The starting design is a 72-residue helical minibinder that lies against a MerR family transcriptional regulator from the Terrabacteria group. All the structures and binding outcomes described here are computed predictions, not experimental measurements.

Starting design: MDKLEKSLAKAIKAMQEAIENGLSEEGMDNFTEALLDFVEEFASDNSLTAEEASKILDEIKKAFLEEVKKKQ

Target, possibly one domain of the full protein: MAEPQDANVISVTITDWIVDDVSDQPRYAISVVAARCGVRVSTVRRYEEWGLVEPTRTGPRRLYSEADIDRVLRVRRLVDDLGVNLAGAAAVLHLRKQVIALRREMQSLRDELDR

Predicted starting complex, target first:
């Protein structure tokens, strides 16, 4: 599913789920997410309670995307490797979104100037 | 705090270089990487709150946009 490429935007260029990009399409049950990320199901639910992942609700099920899996893995690294609590992990994810949004704004501005 | 302050100074320097070089791909990437390094240093340093760090990033964004407009 994910490319073997280890350097790209968001750390993995996704294809579509079949090919290339880190997809935000909801596809996975929580048990698959937990298994893929090496955490307990209860850990994924705790991350959800903190707003660190937001699955799509489909009837009685919650479905997660490849992007959600990447987010769970990032939270795990912050907690396990850097000793950050969940409030701090949420802050880091928010700050990273600010930086990435700025990078996109810079690209748009450069594209305007090159005209 | 010393490492955190240094990371912020590097980000501001990278911002100035990106602007001076006409927002080259390399300049924009260097600035972005410097900002991500600041976020990582914030995560391991307890001298700032998340709100303060977010405000710093927002002020850097504002300064960047203002400086780009002046240089055009």

The binder uses its second and third helices to cover a long target helix. Binder residues Phe31, Leu35, Val39, Phe42, Leu57 and Phe64 meet a hydrophobic stripe that includes the target's Val92, Leu95, Val99, Leu102, Met106 and Leu109. Polar contacts border it: binder Glu25 and Asp29 form salt bridges with target Arg103, binder Glu40 pairs with target Arg77, and binder Ser54 hydrogen-bonds to target Gln98. Each mutant is made from the best design so far, called the template, and compared with it computationally.

The first mutant changes Ser44 to Met and Lys69 to Arg, and it ranks better. Ser44, in the binder's second helix, has no stable partner, whereas the longer, nonpolar methionine reaches target Leu82. Position 69, in the third helix, makes no lasting contact with either side chain. The new hydrophobic contact is the likelier source of the gain, although the substitutions are not tested separately. Both enter the template.

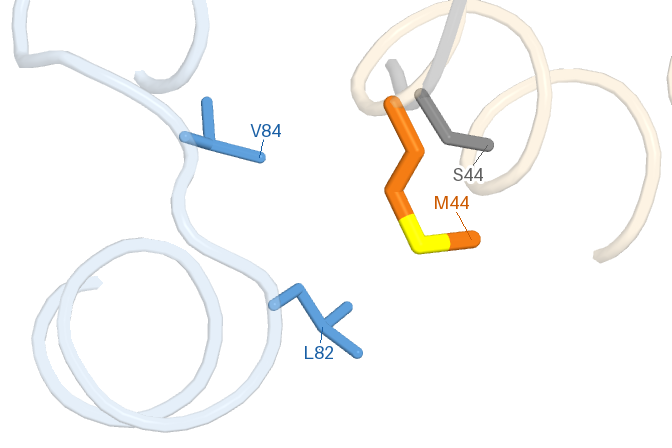
Ser44 to Met beside target Leu82 and Val84, with the old side chain in gray, the new one in orange and target residues in blue. The close-ups each come from a single predicted structure, whose polar contacts are dashed; the text counts only contacts that most of the models share.

Leu23 to Phe together with Thr32 to Leu gives a far poorer predicted binder. In the template, Leu23 sits in the loop before the second helix and rests against target Leu109 and Arg110, while binder Thr32 lies against target Arg103. The mutant cannot be placed reliably on the target, so there are no new contacts to inspect. Either larger side chain might crowd the interface. The template is kept.

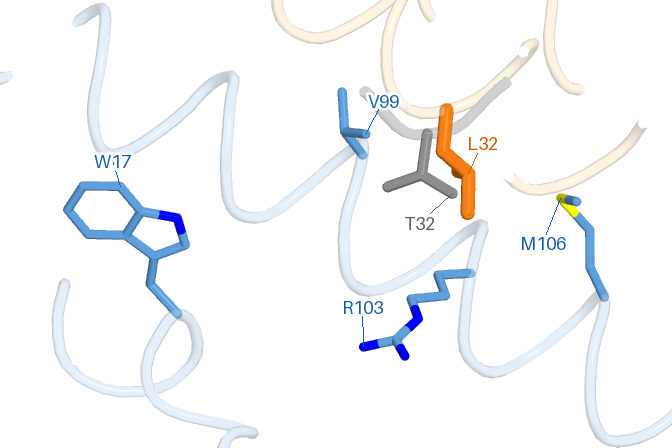
Thr32 to Leu, with target Trp17, Val99, Arg103 and Met106.

Phe42 to Met is disfavored by the calculation. From the second helix, the phenylalanine ring covers target Ala91 and Leu95, which methionine only grazes, and the backbone hydrogen bond between binder Ser54 and target Gln98 is also lost. A broad, rigid ring probably fills this space better than a thin, flexible chain, and Phe42 stays.

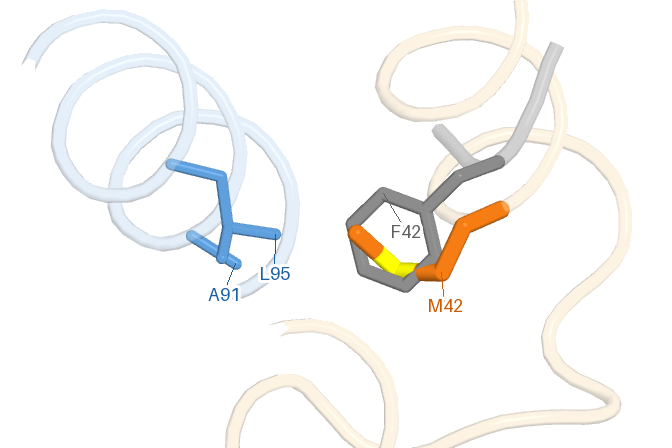
Phe42 to Met, with target Ala91 and Leu95.

With Glu33 to Gln, the design ranks better. This second-helix position is at the edge of the interface, where glutamate brushes target Ile14 and glutamine brushes target Trp17. Such light contacts explain little, though a neutral amide may be easier than a charge to accommodate beside these hydrophobic residues. Gln33 is carried forward.

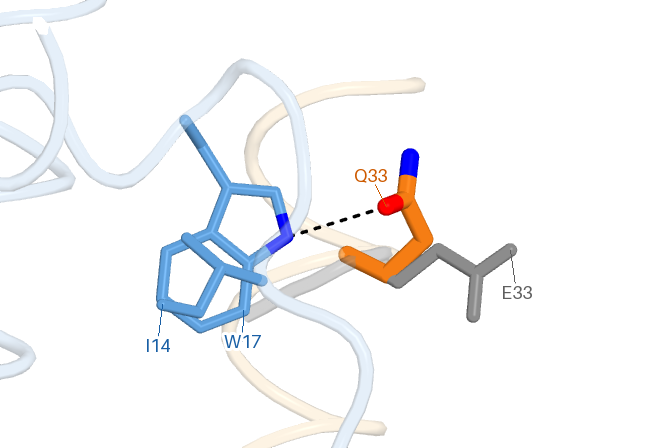
Glu33 to Gln near target Ile14 and Trp17.

Combining Phe31 to Leu with Lys61 to Arg leaves the ranking about the same. In the second helix, the smaller leucine keeps the ring's contact with target Met106 but gives up target Leu102. In the third, arginine does what lysine does, leaning on target Leu102 and forming a salt bridge with target Glu105. Both substitutions may be tolerated, or their effects may cancel. Neither is adopted.

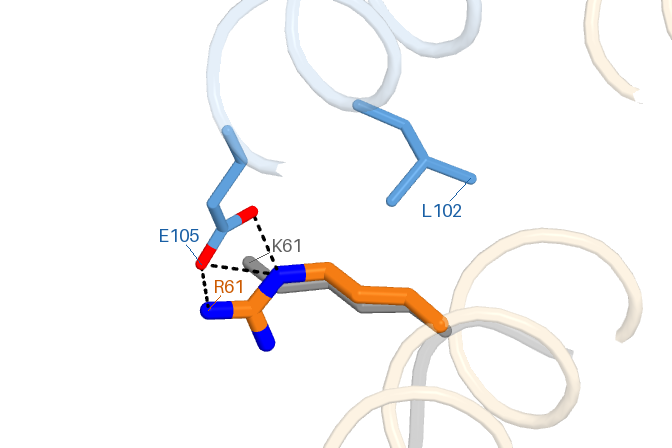
Lys61 to Arg, with target Leu102 and Glu105.

Leu36 to Ile is favored by the calculation. Leucine at this second-helix position touches target Trp17, Arg96 and Val99, while isoleucine, which branches closer to the backbone, settles against target Ile14 and Trp17. Nearby, binder Gln33 now rests on target Ile14, and binder Thr32 and Glu40 gain hydrogen bonds to target Arg103 and Trp17, respectively. Some contacts lapse, including that of binder Leu57 with target Val99, but the closer fit to the target's N-terminal region appears to outweigh them. Ile36 joins the template.

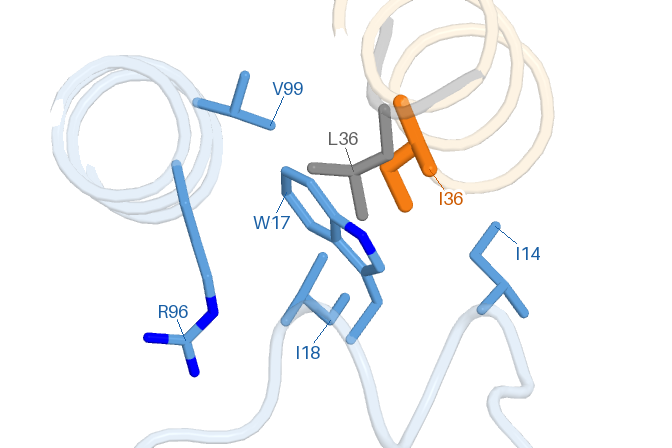
Leu36 to Ile among target Ile14, Trp17, Ile18, Arg96 and Val99.

Changing Met44 to Lys makes a poorer predicted binder. Lysine still reaches target Leu82, but it brings a positive charge to a nonpolar patch, which plausibly costs some favorable interaction with water. At the other end of the helix, binder Glu25 loses a salt bridge with target Arg110. The template retains methionine.

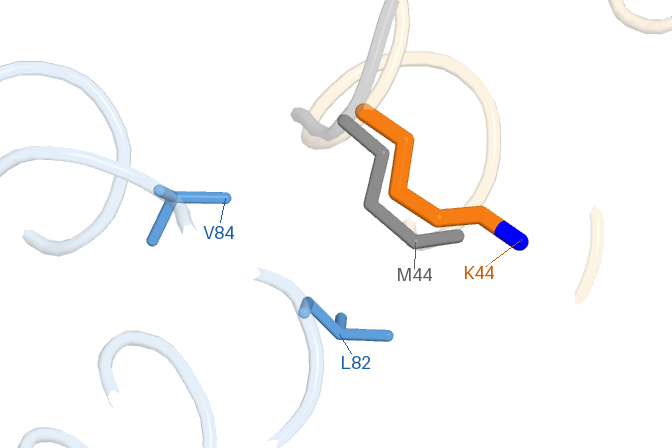
Met44 to Lys, with target Leu82 and Val84.

Lys10 to Arg ranks about level with the template. The position is in the binder's first helix, and neither side chain engages the target consistently, so exchanging one positive residue for another has little to act on. The bridge from binder Glu25 to target Arg110 disappears here too, suggesting that its loss alone matters little. Lys10 remains.

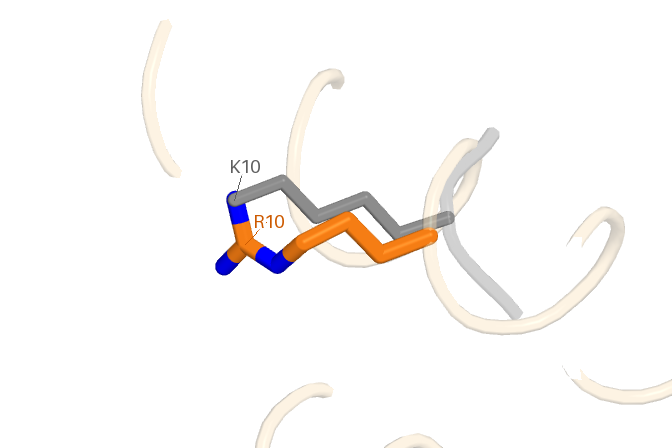
Lys10 to Arg, with no target residue near enough to be drawn.

The calculation strongly disfavors Ile36 to Asp. Isoleucine fits against target Ile14 and Trp17, and with aspartate no dependable arrangement of the complex emerges. The likely reason is that a short, charged side chain removes hydrophobic packing and would have to shed water to sit on this surface. The substitution is dropped.

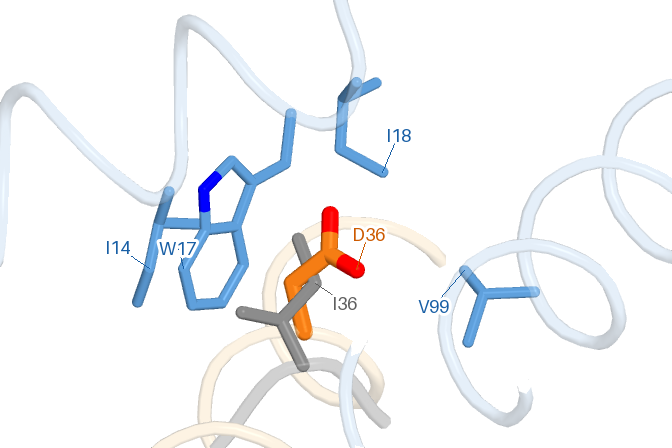
Ile36 to Asp, with target Ile14, Trp17, Ile18 and Val99.

A mutant carrying Ala43 to Met and Met44 to Leu ranks far worse. In the template, these second-helix neighbors touch target Val84 and Leu82, respectively. In the mutant, Met43 meets target Val92 instead, and Leu44 has no stable partner. Binder Val39 loses its hold on target Val92, and binder Glu40 loses target Trp17 and Leu82. Added bulk at 43 may displace neighbors, and leucine may lack the reach needed at 44, but the effects cannot be separated. The template is unchanged.

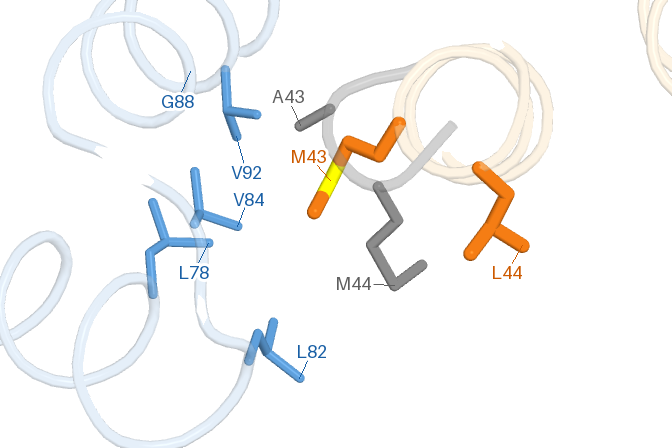
Ala43 to Met and Met44 to Leu, with target Leu78, Leu82, Val84, Gly88 and Val92.

Leu23 to Gln produces a much poorer predicted binder. The loop leucine lies against target Leu109 and Arg110, whereas glutamine only skims the arginine. Binder Leu65 and Val68 pick up target Leu109, but binder Phe64 loses it, and binder Phe31 and Thr32 lose their packing against target Leu102 and Arg103. Leucine seems to provide a nonpolar anchor that keeps this end seated, and it is retained.

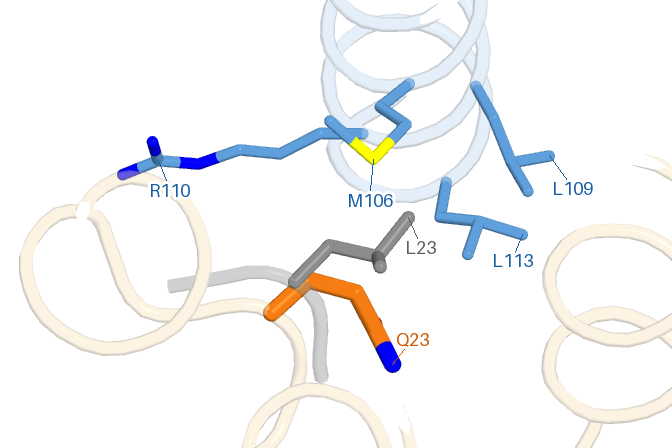
Leu23 to Gln near target Met106, Leu109, Arg110 and Leu113.

Together, Thr32 to Asp and Ile36 to Tyr are heavily disfavored by the calculation. The template's threonine touches target Ile14 and hydrogen-bonds to target Arg103, and its isoleucine meets target Ile14 and Trp17. The mutant yields no trustworthy placement. Aspartate could in principle pair with the arginine, but its charge may be unwelcome beside target Ile14, or the tyrosine ring may be too large. Neither substitution is kept.

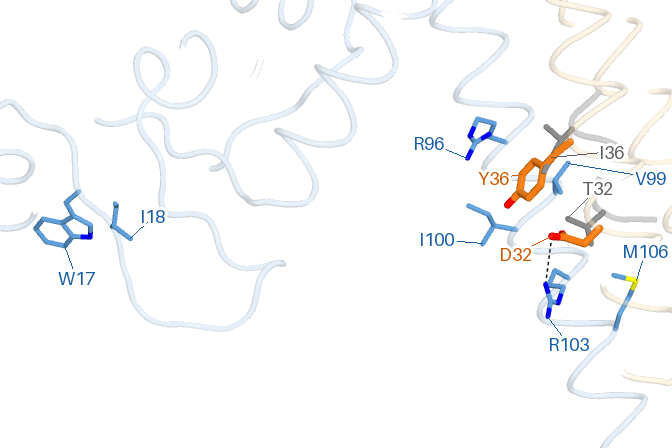
Thr32 to Asp and Ile36 to Tyr, with target residues including Trp17, Ile18, Val99 and Arg103.

Leu23 to Asp ranks far worse than the template. Aspartate still contacts target Arg110, but it gives up target Leu109 and puts its negative charge close to target Asp114. Despite some new contacts elsewhere, binder Phe64 again loses target Leu109. Repulsion may contribute, but neutral glutamine also fares badly, so lost hydrophobic packing is the more probable common cause. Leu23 stays.

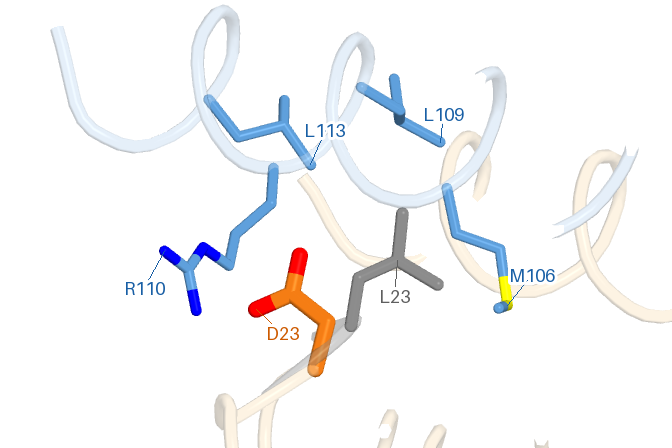
Leu23 to Asp near target Met106, Leu109, Arg110 and Leu113.

Pairing Glu25 to Gln with Gln72 to His gives a better predicted binder. Early in the second helix, glutamate's salt bridges with target Arg103 and Arg110 give way to a hydrogen bond from glutamine to target Arg110. At the binder's C-terminus, where the template's Gln72 has no lasting contact, histidine rests on target Leu113. Either substitution could be responsible, but those salt bridges are evidently dispensable in this combination. The mutant becomes the template.

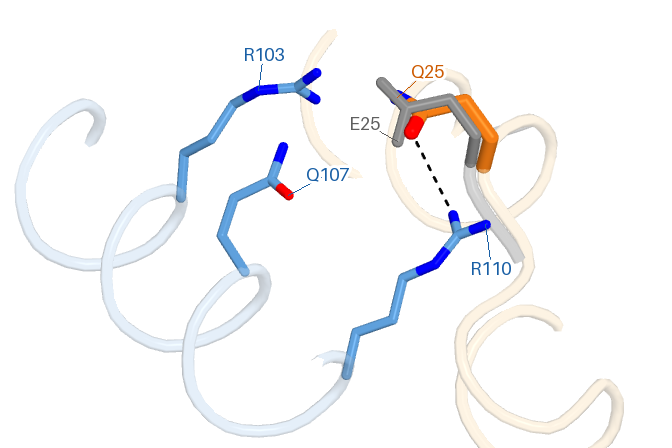
Glu25 to Gln, with target Arg103, Gln107 and Arg110.

Lys6 to Glu makes no appreciable difference to the ranking. Neither residue holds a contact with the target from this first-helix position, which is presumably why even a charge reversal is tolerated. The template keeps lysine.

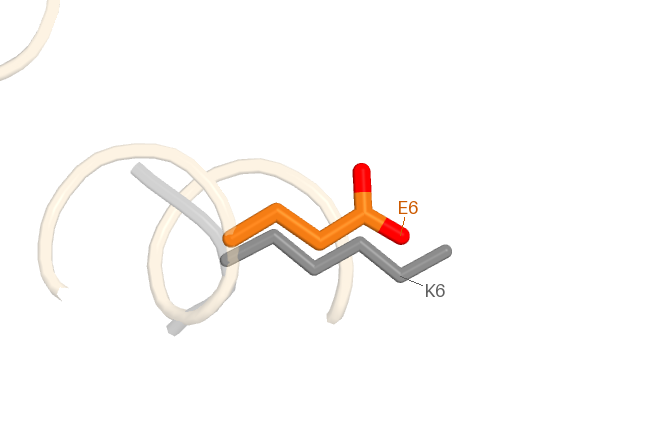
Lys6 to Glu, with no target residue close enough to show.

Changing Ile36 to Leu, the starting residue, ranks worse. The side chain leaves target Ile14 and Trp17 for target Arg96 and Val99. Binder Gln25 switches hydrogen-bond partners and binder Leu57 regains target Val99, but binder Asp29 loses target Ile14 and binder Thr32 loses its hydrogen bond to target Arg103. The preference for isoleucine thus holds in a different background, and because the two residues are isomers, it probably reflects shape. Ile36 is retained.

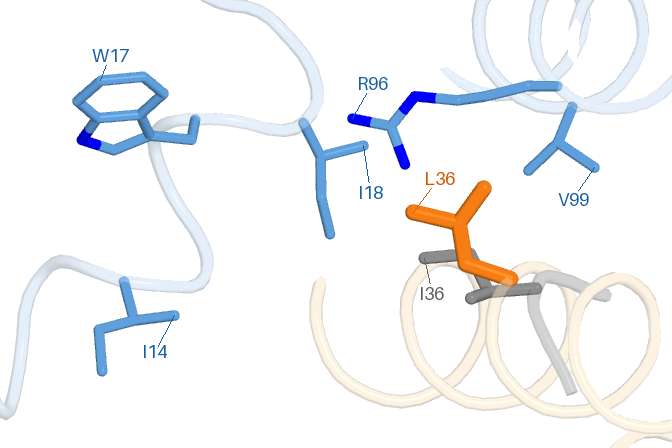
Ile36 to Leu among target Ile14, Trp17, Ile18, Arg96 and Val99.

The best design overall carries Glu25 to Gln, Glu33 to Gln, Leu36 to Ile, Ser44 to Met, Lys69 to Arg and Gln72 to His. It ranks far better than the starting design, and its interface is predicted with confidence.

Final design: MDKLEKSLAKAIKAMQEAIENGLSQEGMDNFTQALIDFVEEFAMDNSLTAEEASKILDEIKKAFLEEVRKKH

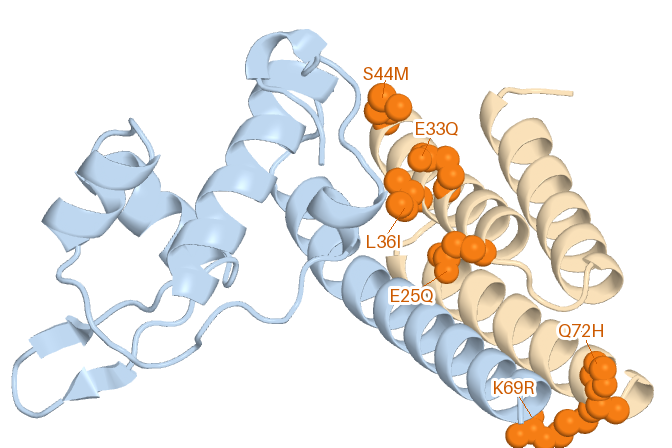
The whole final complex, with the target in pale blue, the binder in pale orange and the side chains that differ from the start as orange spheres.

Against this target, the predictions favor a binder whose second and third helices cover the hydrophobic stripe from target Val92 to Leu113 while also reaching target Ile14, Trp17 and Leu82. The clearest preferences on the binder are for nonpolar side chains of particular shapes: leucine at 23, isoleucine at 36, a phenylalanine ring at 42 and a long, uncharged methionine at 44. Neutral glutamine is favored over glutamate at 33. Gln25, His72 and the small Thr32 and Ala43 are supported only by paired substitutions. The modelled interface also keeps polar links from binder Asp29, Glu40 and Ser54 to target Arg103, Arg77 and Gln98, respectively, though these positions are not varied.

The predictions argue against polar residues at binder position 23, aspartate at 36 and lysine at 44 and, less certainly, against extra bulk at 23, 32, 36 and 43. The substitutions tried on the first helix offer no predicted gain. What the calculation appears to favor most is a close, uncharged fit to the target's hydrophobic patches.